# A minibinder against a Streptomyces DUF6314 protein

A tyrosine, able both to pack and to hydrogen-bond, stood among the strands of the binding site on the target, a DUF6314 domain-containing protein from Streptomyces. The binder was a 63-residue miniprotein with three helices. All structures and effects on binding described here were computed, so they are plausible guesses and not measurements.

Target sequence: MGEFWPVADALAYLTGSWRVERSVRDRASGAEGRFTGTTVFSPSSSISPASPLDDRGDRGDGLLHHESGVFTWQGTSRPAERTLWFLPGPRAGTAAVRFSDGRPFHDLDLATGRHVADHPCAADLYRGEFTVFAADRWRTVWRVGGPAKDLLLTTEYTRTP

Starting binder sequence: GIDDAKLGKIYYNIFFGDYPEAYKEVKELLEENEANPTFTPEEKEEVEKLLKELKEIVEEEEQ

The predicted pose of the binder on its target:
């Protein structure tokens, strides 16, 4: 495969603010969507003590991922937001990503500049492909496959000052 | 009428597979409407359909 941008410390790389351009395509129905907005990775030590991670003792080492912007689906636009936690993973420089309520989501290891993560969810499989291109640019491709789903979500991240 | 930002957040969580969070948000939205009704009949039907679908998904994940 082509050359990627190796990232020895995923949390250090991600920290900060990113412009987000996302396309969503439902290949089962042909429906399409788009998100434009911002993702901010903030040190978890600066986050409200009401965090679901308070009783684990690892909240000062991770990042809060907060994404907000406008999601357009089949011509209808709405404000949209979601939150994840990016905690230190089992090996130095890796991350363990959790949903907003602390449930496990997926791992992340960007040491080669690329990573593939899987998340089974009911009868569906979410597969995320992560690619780092530069100090200021990375991409995700999430594929969601199941009995009634065939979604493709492609996201470009560009670091903002 | 339904708060557009709350509905947007629900749909966004669904697209990213955070079904338990979306289910929680739909339940809260219905509870708010029961206490202080603001939904049109069409809006109530939409939210109740989401509730039913999300409940099925969340219960299957618990198995």
């Amino acid at each position: 495969m082509g050359e990627f941008w190796p990232v020895a410390d995923a949390l250090a790389y991600l920290t900060g603010s990113w412009r987000v351009e996302r396309s969503v395509r439902d290949r089962a129905s042909g429906a399409e969507g788009r998100f434009t907005g911002t993702t901010v990775f903030s040190p978890s030590s600066s986050i409200s003590p009401a965090s679901p991670l308070d009783d684990r003792g690892d909240r000062g080492d991770g990042l809060l991922h907060h994404e907000s912007g406008v999601f357009t689906w089949q011509g209808t636009s709405r404000p949209a937001e979601r939150t994840l936690w990016f905690l230190p993973g089992p090996r130095a420089g890796t991350a363990a990503v959790r949903f907003s309520d602390g449930r496990p989501f997926h791992d992340l290891d960007l040491a080669t500049g690329r990573h593939v993560a899987d998340h089974p969810c009911a009868a569906d499989l979410y597969r995320g492909e992560f690619t780092v291109f530069a100090a200021d640019r990375w991409r995700t491709v999430w594929r969601v496959g199941g009995p009634a789903k065939d979604l493709l979500l492609t996201t470009e991240y560009t670091r903002t000052p | 009428g339904i708060d557009d930002a709350k509905l947007g957040k629900i749909y966004y969580n669904i697209f990213f597979g955070d079904y338990p969070e979306a289910y929680k948000e739909v339940k809260e939205l219905l509870e708010e409407n029961e206490a202080n009704p603001t939904f049109t009949p069409e809006e109530k039907e939409e939210v109740e359909k989401l509730l039913k679908e999300l409940k099925e998904i969340v219960e299957e994940e618990e198995q």

That tyrosine, target Y126, initially formed a hydrogen bond with binder Y19. The binder's first helix lay across the target's strands, placing Y12, F15 and F16 against a mixture of hydrophobic and charged side chains. The following loop and the other helices reached target F99, R103, C121 and A122. Each variant was made from, and compared with, the best design so far, called the parent.

## The first helix and its flanking contacts

Given Y11I, the binder was predicted to bind the target better. In the first helix, Y11 had only grazed target R78, whereas I11 rested against target F71. The branched hydrocarbon probably suited that aromatic surface well enough to outweigh the loss of the salt bridge between binder D4 and target R78. This variant became the parent.

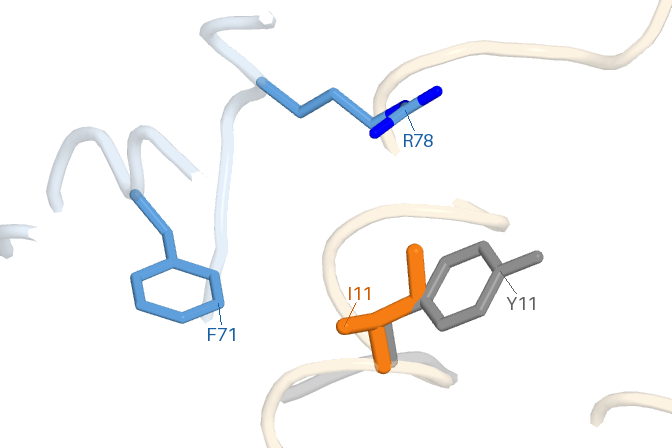
Y11I beside target F71 and R78, with the old side chain in gray, the new one in orange and target residues in blue. In every panel, a dashed line is a polar contact in that particular model; a bond that most other predictions lack is treated as absent in the text.

When K9V+F16L+D18L+Y19E was applied, predicted binding weakened greatly. In the parent, K9 had touched target E81, F16 had covered target R22, R82 and L153, and D18 and Y19 had hydrogen-bonded to target S100 and K149, respectively. The variant could not be placed reliably on the target, so the loss could not be traced to any one substitution.

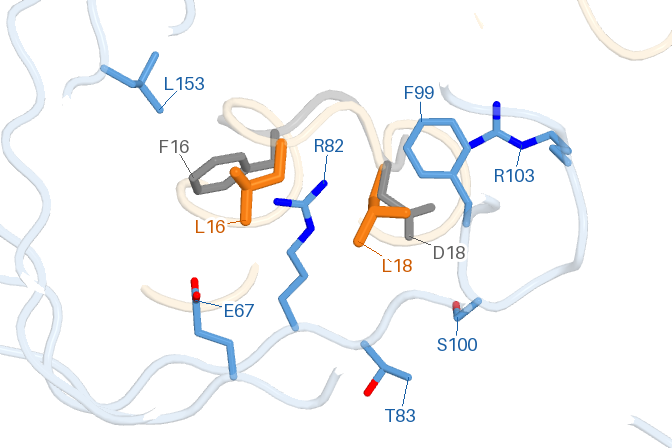
F16L and D18L near target R82, F99, S100, R103 and L153.

As a result of K9R+N13Y+E61Q, computed affinity decreased. R9 stayed against target E81, while Y13 traded a hydrogen bond to that residue's backbone for contact with target R82. In the third helix, Q61 made a neutral hydrogen bond to target R103 where E61 had made a salt bridge. Binder A5 and D18 also lost their links to target P79 and S100. Weaker polar anchoring may have contributed, and the parent was kept.

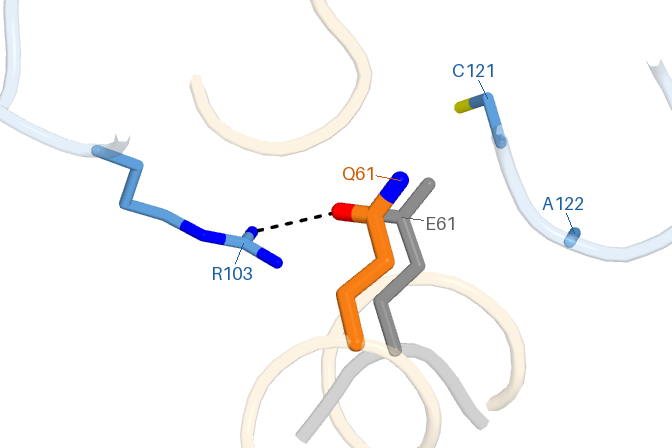
E61Q with target R103, C121 and A122.

Put simply, F15V left the modelled binder sticking about as tightly as before. F15 had spanned a hydrophobic patch of target V24, F71, W73 and L151, and the smaller valine reached only F71. The contacts did not explain why this cost so little. F15 was retained.

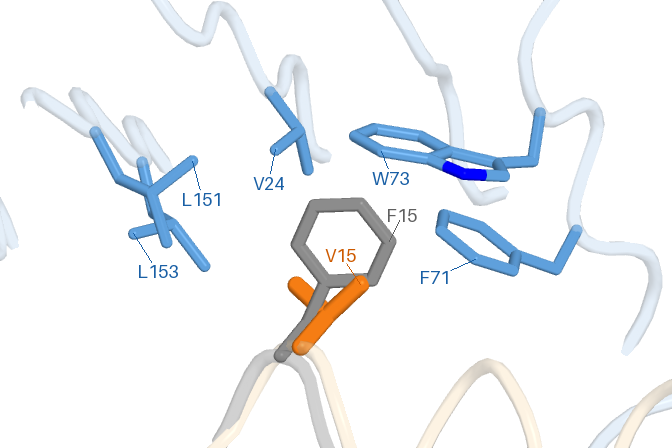
F15V among target V24, F71, W73, L151 and L153.

For L7E+F15Y+E62A, the predicted consequence for complex formation was a large loss. E7 added a salt bridge to target R78, and position 62 had no lasting contact before or after. Y15 kept target W73 and L151 but lost V24 and F71. A hydroxyl may have been unwelcome in that hydrophobic patch, though lost packing alone was a poor explanation given the valine result, and the other substitutions could have contributed.

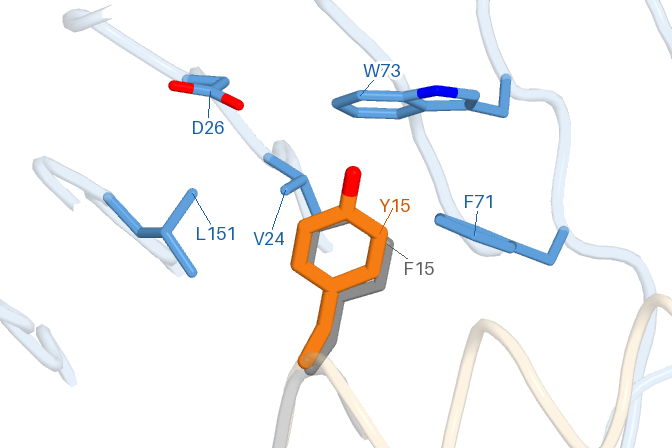
F15Y with target V24, D26, F71, W73 and L151.

With D4E, the binder was expected to bind essentially no differently. Near the start of the first helix, D4 had just brushed target R78 and P79, and the longer glutamate formed a salt bridge with R78. Ion pairs at the edge of an interface compete with water, which could explain the lack of benefit. The parent stayed unchanged.

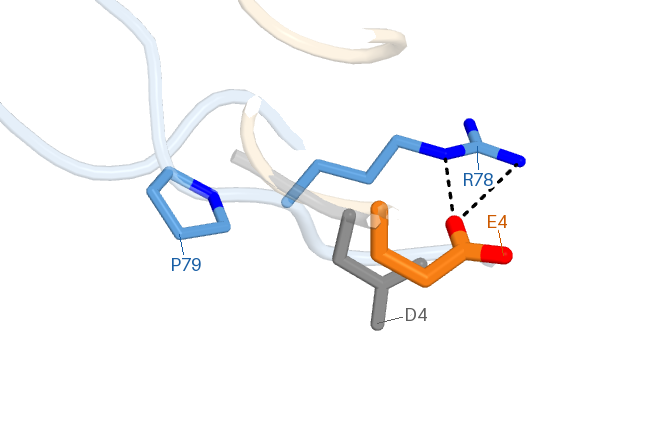
D4E beside target R78 and P79.

## The end of the first helix and the adjoining loop

When G17N was applied, predicted binding persisted almost unchanged. The backbone of this loop glycine had hydrogen-bonded to target Y126. Asparagine lay against Y126 and bonded to it and to target K149. Elsewhere, binder D4 regained its bridge to target R78, while binder Y19 left target C121. These changes may have cancelled out, and glycine was kept.

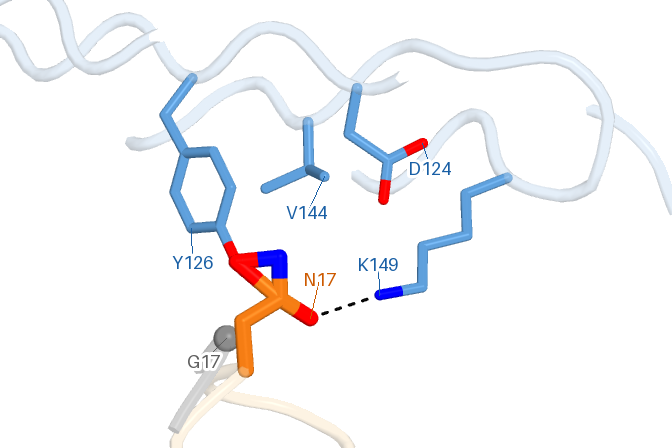
G17N with target D124, Y126, V144 and K149.

Following K9R+Y12N+F15V+E61M, modelled affinity fell. Y12 had hydrogen-bonded to target R22 and E67 and packed broadly around target F35 and F71; N12 retained only contact with target F71 and A80. V15 shifted to target L153 and Y126, and M61 exchanged the salt bridge with target R103 for packing against C121 and A122. Shrinking both aromatic residues together may have cost more than a new bridge from R9 to target E81 repaid.

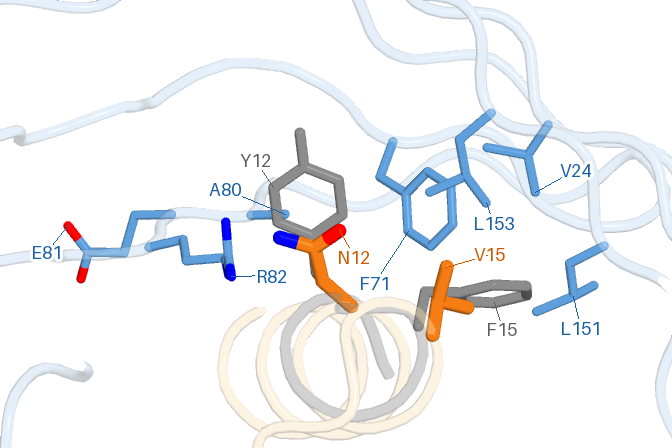
Y12N and F15V near target V24, F71, A80, R82 and L153.

In short, Y12K+E60L+E61L made the binder stick far less tightly in the prediction. No dependable bound arrangement emerged. Lysine would have brought positive charge near target R22 and R82, where the tyrosine had sat, and L61 could not pair with target R103 as E61 had. E60 had scarcely met target A122. The charge changes were plausible causes, but none was isolated.

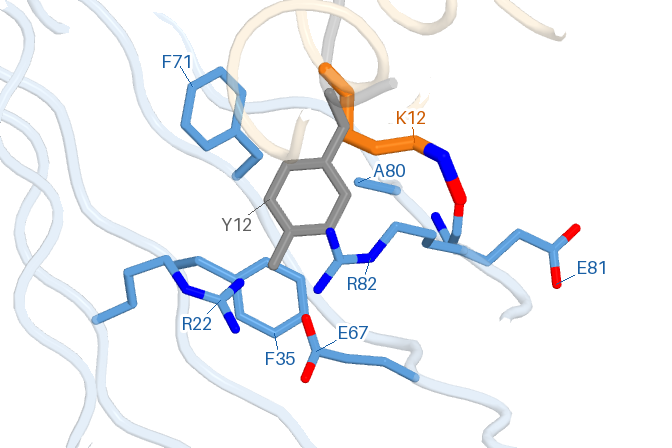
Y12K among target R22, F35, E67, F71 and R82.

The computed consequence of A5L+L7S+F15W+F16T was a severe loss of binding. Parent residues A5 and L7 had leaned on target P79 and R78, while F15 and F16 had covered the strands around target W73 and L153. Tryptophan might have crowded its patch, and serine and threonine offered less hydrophobic surface and less support for a helix. The variant's position was too uncertain to check these ideas.

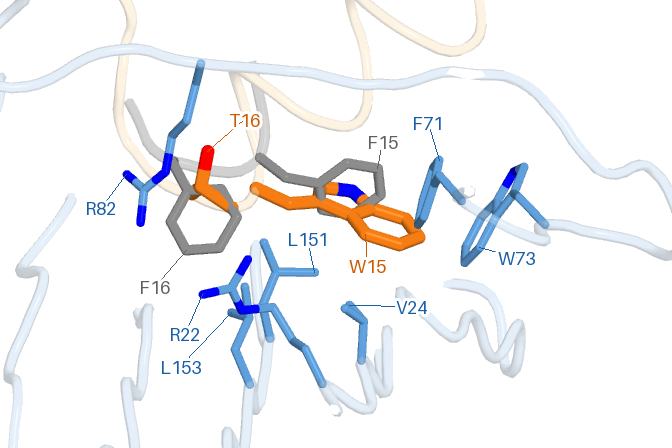
F15W and F16T with target R22, V24, F71, W73, R82 and L153.

Given D4E+Y12N+P20F, the binder was predicted to bind better. E4 bridged to target R78, and N12 touched target A80 while hydrogen-bonding to E67 and the E81 backbone. In the second helix, F20 replaced proline against target R103, offering an aromatic face of the kind arginine often favors. Binder I14 gained a backbone bond to target Y126, and binder E60 and E61 settled against target A122 and C121. D4E alone had been neutral, which suggested a role for the other substitutions or for the combination. This variant became the parent.

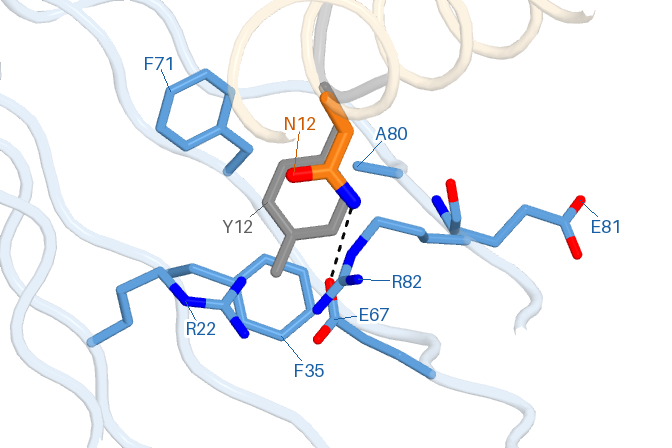
Y12N with target R22, E67, F71, A80 and E81.

## The central strands and the loop around target S100

When K9R+N12L+F15Q+F20P was applied, the modelled association weakened. L12 touched target R82 but could not reproduce the side-chain hydrogen bonds of asparagine. Polar Q15 kept target F71 and made a backbone bond to Y126, but gave up V24, W73 and L153. P20 still met target R103, while the third helix lost packing against target C121 and A122. A poorer match of polarity at positions 12 and 15 was one possible cause.

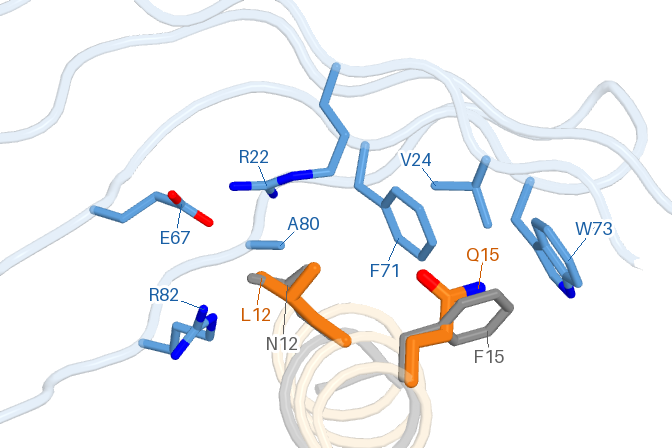
F15Q and N12L near target V24, E67, F71, W73 and R82.

As a result of K9R+D18E+F20Y, predicted affinity dropped sharply. Locally, little looked amiss: R9 formed a salt bridge with target E81, E18 held target F99 and S100, and Y20 remained against target R103. Farther away, binder N12 lost its hydrogen bonds to target E67 and E81. The contacts did not clearly account for so large a drop.

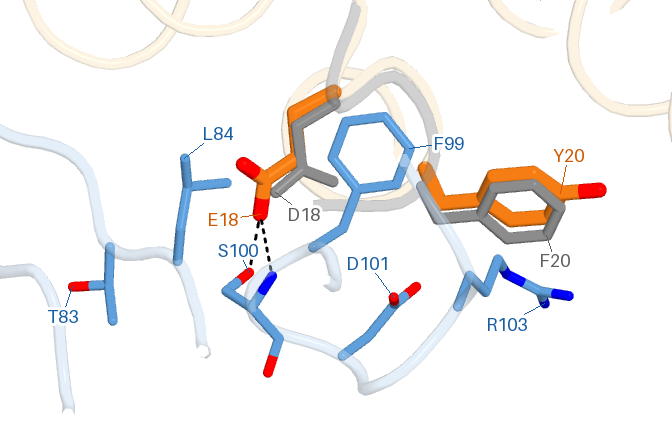
D18E and F20Y beside target F99, S100, D101 and R103.

Put simply, F16L was expected to leave the binder sticking much as before. Leucine kept the contacts with target R22 and R82 but no longer reached L153, so an aromatic ring appeared dispensable here. Binder N12 again lost its hydrogen bonds, this time gaining contact with target F71, which argued against those bonds alone explaining the previous drop. F16 stayed in the parent.

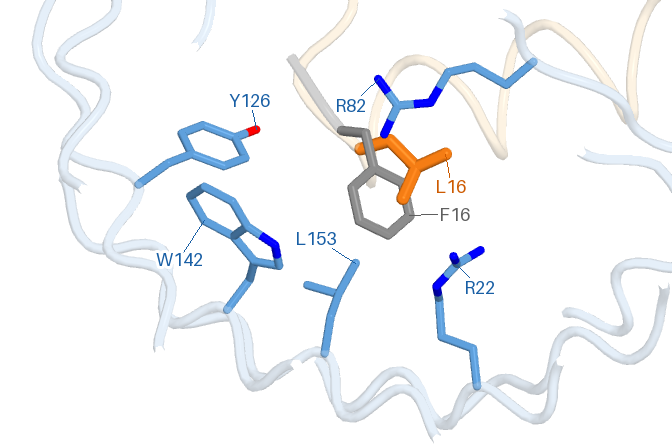
F16L with target R22, R82, Y126, W142 and L153.

For E4D+F16W+G17W+E21K, the modelled effect on complex formation was a large loss. W16 added contact with target W142, and W17 spread over target F105, Y126, W142 and V144. However, the backbone bonds from binder positions 14 and 17 to target Y126 disappeared. D4 lost the bridge to target R78, K21 lost a hydrogen bond to target S100, and binder D18 sat near the like charge of target D101. The added bulk may have displaced the binder from its polar contacts.

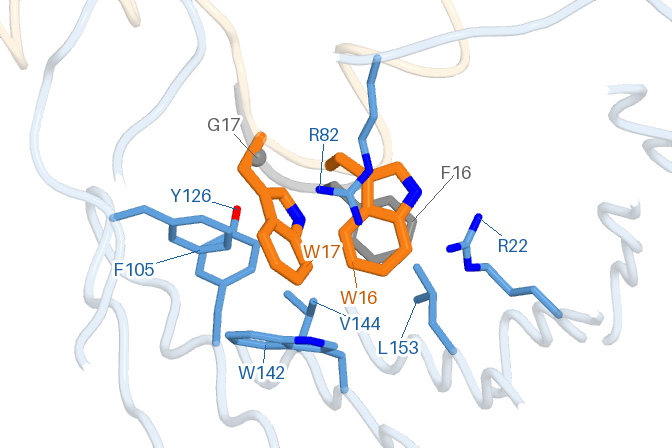
F16W and G17W among target R22, R82, F105, Y126, W142 and V144.

With E4T+G17D+F20Y+E60D, the binder was predicted to bind far worse. Its placement was unresolved, so only the parent's contacts could be read: E4 with target R78, G17 with Y126, F20 with R103 and E60 with A122. Since asparagine had been tolerated at position 17, the charge of aspartate was more suspect than its size. F20Y had now appeared in two large losses, though never alone.

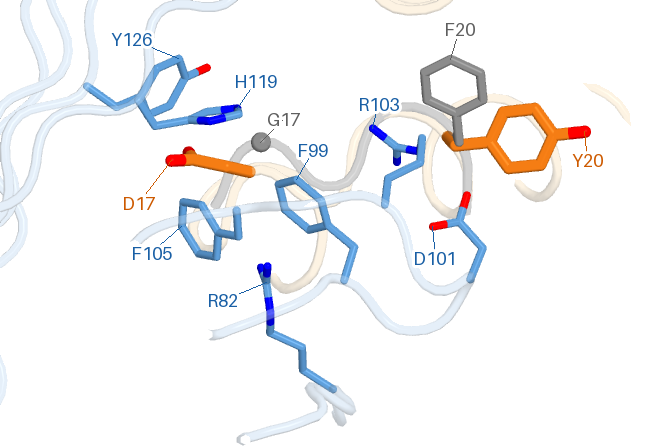
G17D and F20Y near target F99, D101, R103, F105 and Y126.

## The edge at target R78 and E81

When I2V+L7M+K9R+V26A was applied, predicted binding strengthened. M7 and R9 lay against target R78 and E81, as their predecessors had, and positions 2 and 26 made no sustained contact. The only added interaction was a hydrogen bond from binder D18 to the backbone of target S100. A subtle change in how the helices sat was possible, but the contacts did not single out a substitution. All four were carried forward.

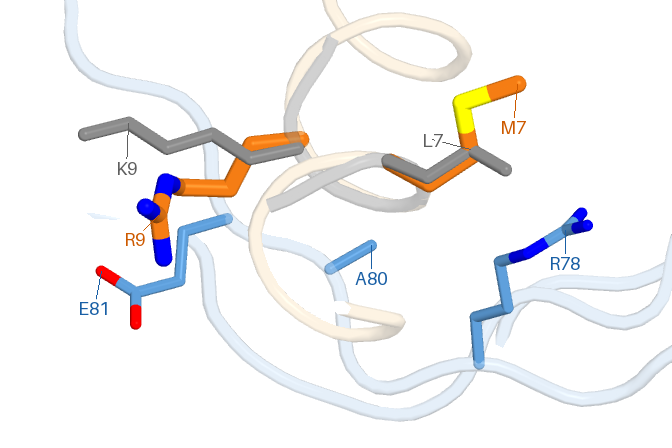
K9R and L7M beside target R78, A80 and E81.

## The interface as a whole

That last variant was the best overall and was predicted to bind far better than the starting design. It carried I2V+D4E+L7M+K9R+Y11I+Y12N+P20F+V26A, and its interface was modelled with confidence.

Final binder sequence: GVDEAKMGRIINNIFFGDYFEAYKEAKELLEENEANPTFTPEEKEEVEKLLKELKEIVEEEEQ

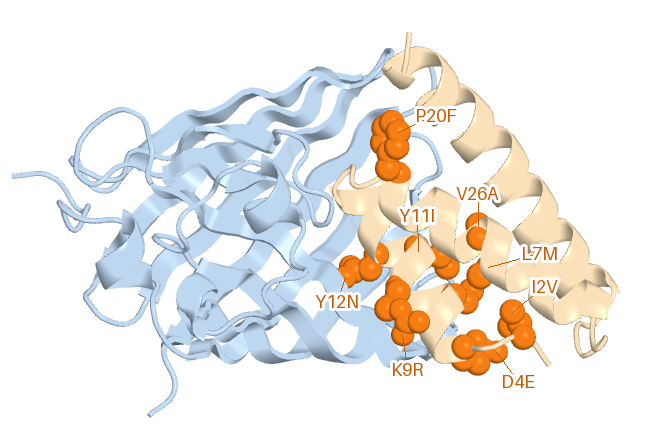
The final complex, with the target in pale blue, the binder in pale orange and side chains that differ from the start as orange spheres.

The predictions favored a first helix presenting hydrophobic side chains to the target's strands. Isoleucine at binder position 11, against target F71, was the only gain isolated to one substitution. F15 covered target V24, F71, W73 and L151, and F16 met target R22, R82, W142 and L153, although valine at 15 and leucine at 16 were each tolerated. At position 12, the favored designs had tyrosine or asparagine hydrogen-bonding to target E67.

Around this core, the predictions favored a backbone at binder positions 14, 15 and 17 close enough to bond to target Y126. D18 held target F99 and S100, Y19 bonded to target Y126 and K149, and F20 lay against target R103. At the edges, acidic E4 and hydrophobic M7 met target R78, basic R9 faced target E81, and E60 and E61 rested on target A122 and C121.

Extra salt bridges or broader packing did not by themselves ensure better predicted binding. The substitutions to avoid were all seen in combinations, so each remained only a suspect: lysine or leucine at binder position 12, polar or oversized side chains at 15 and 16, tryptophan or aspartate at 17, replacements for D18 and Y19, and tyrosine at 20.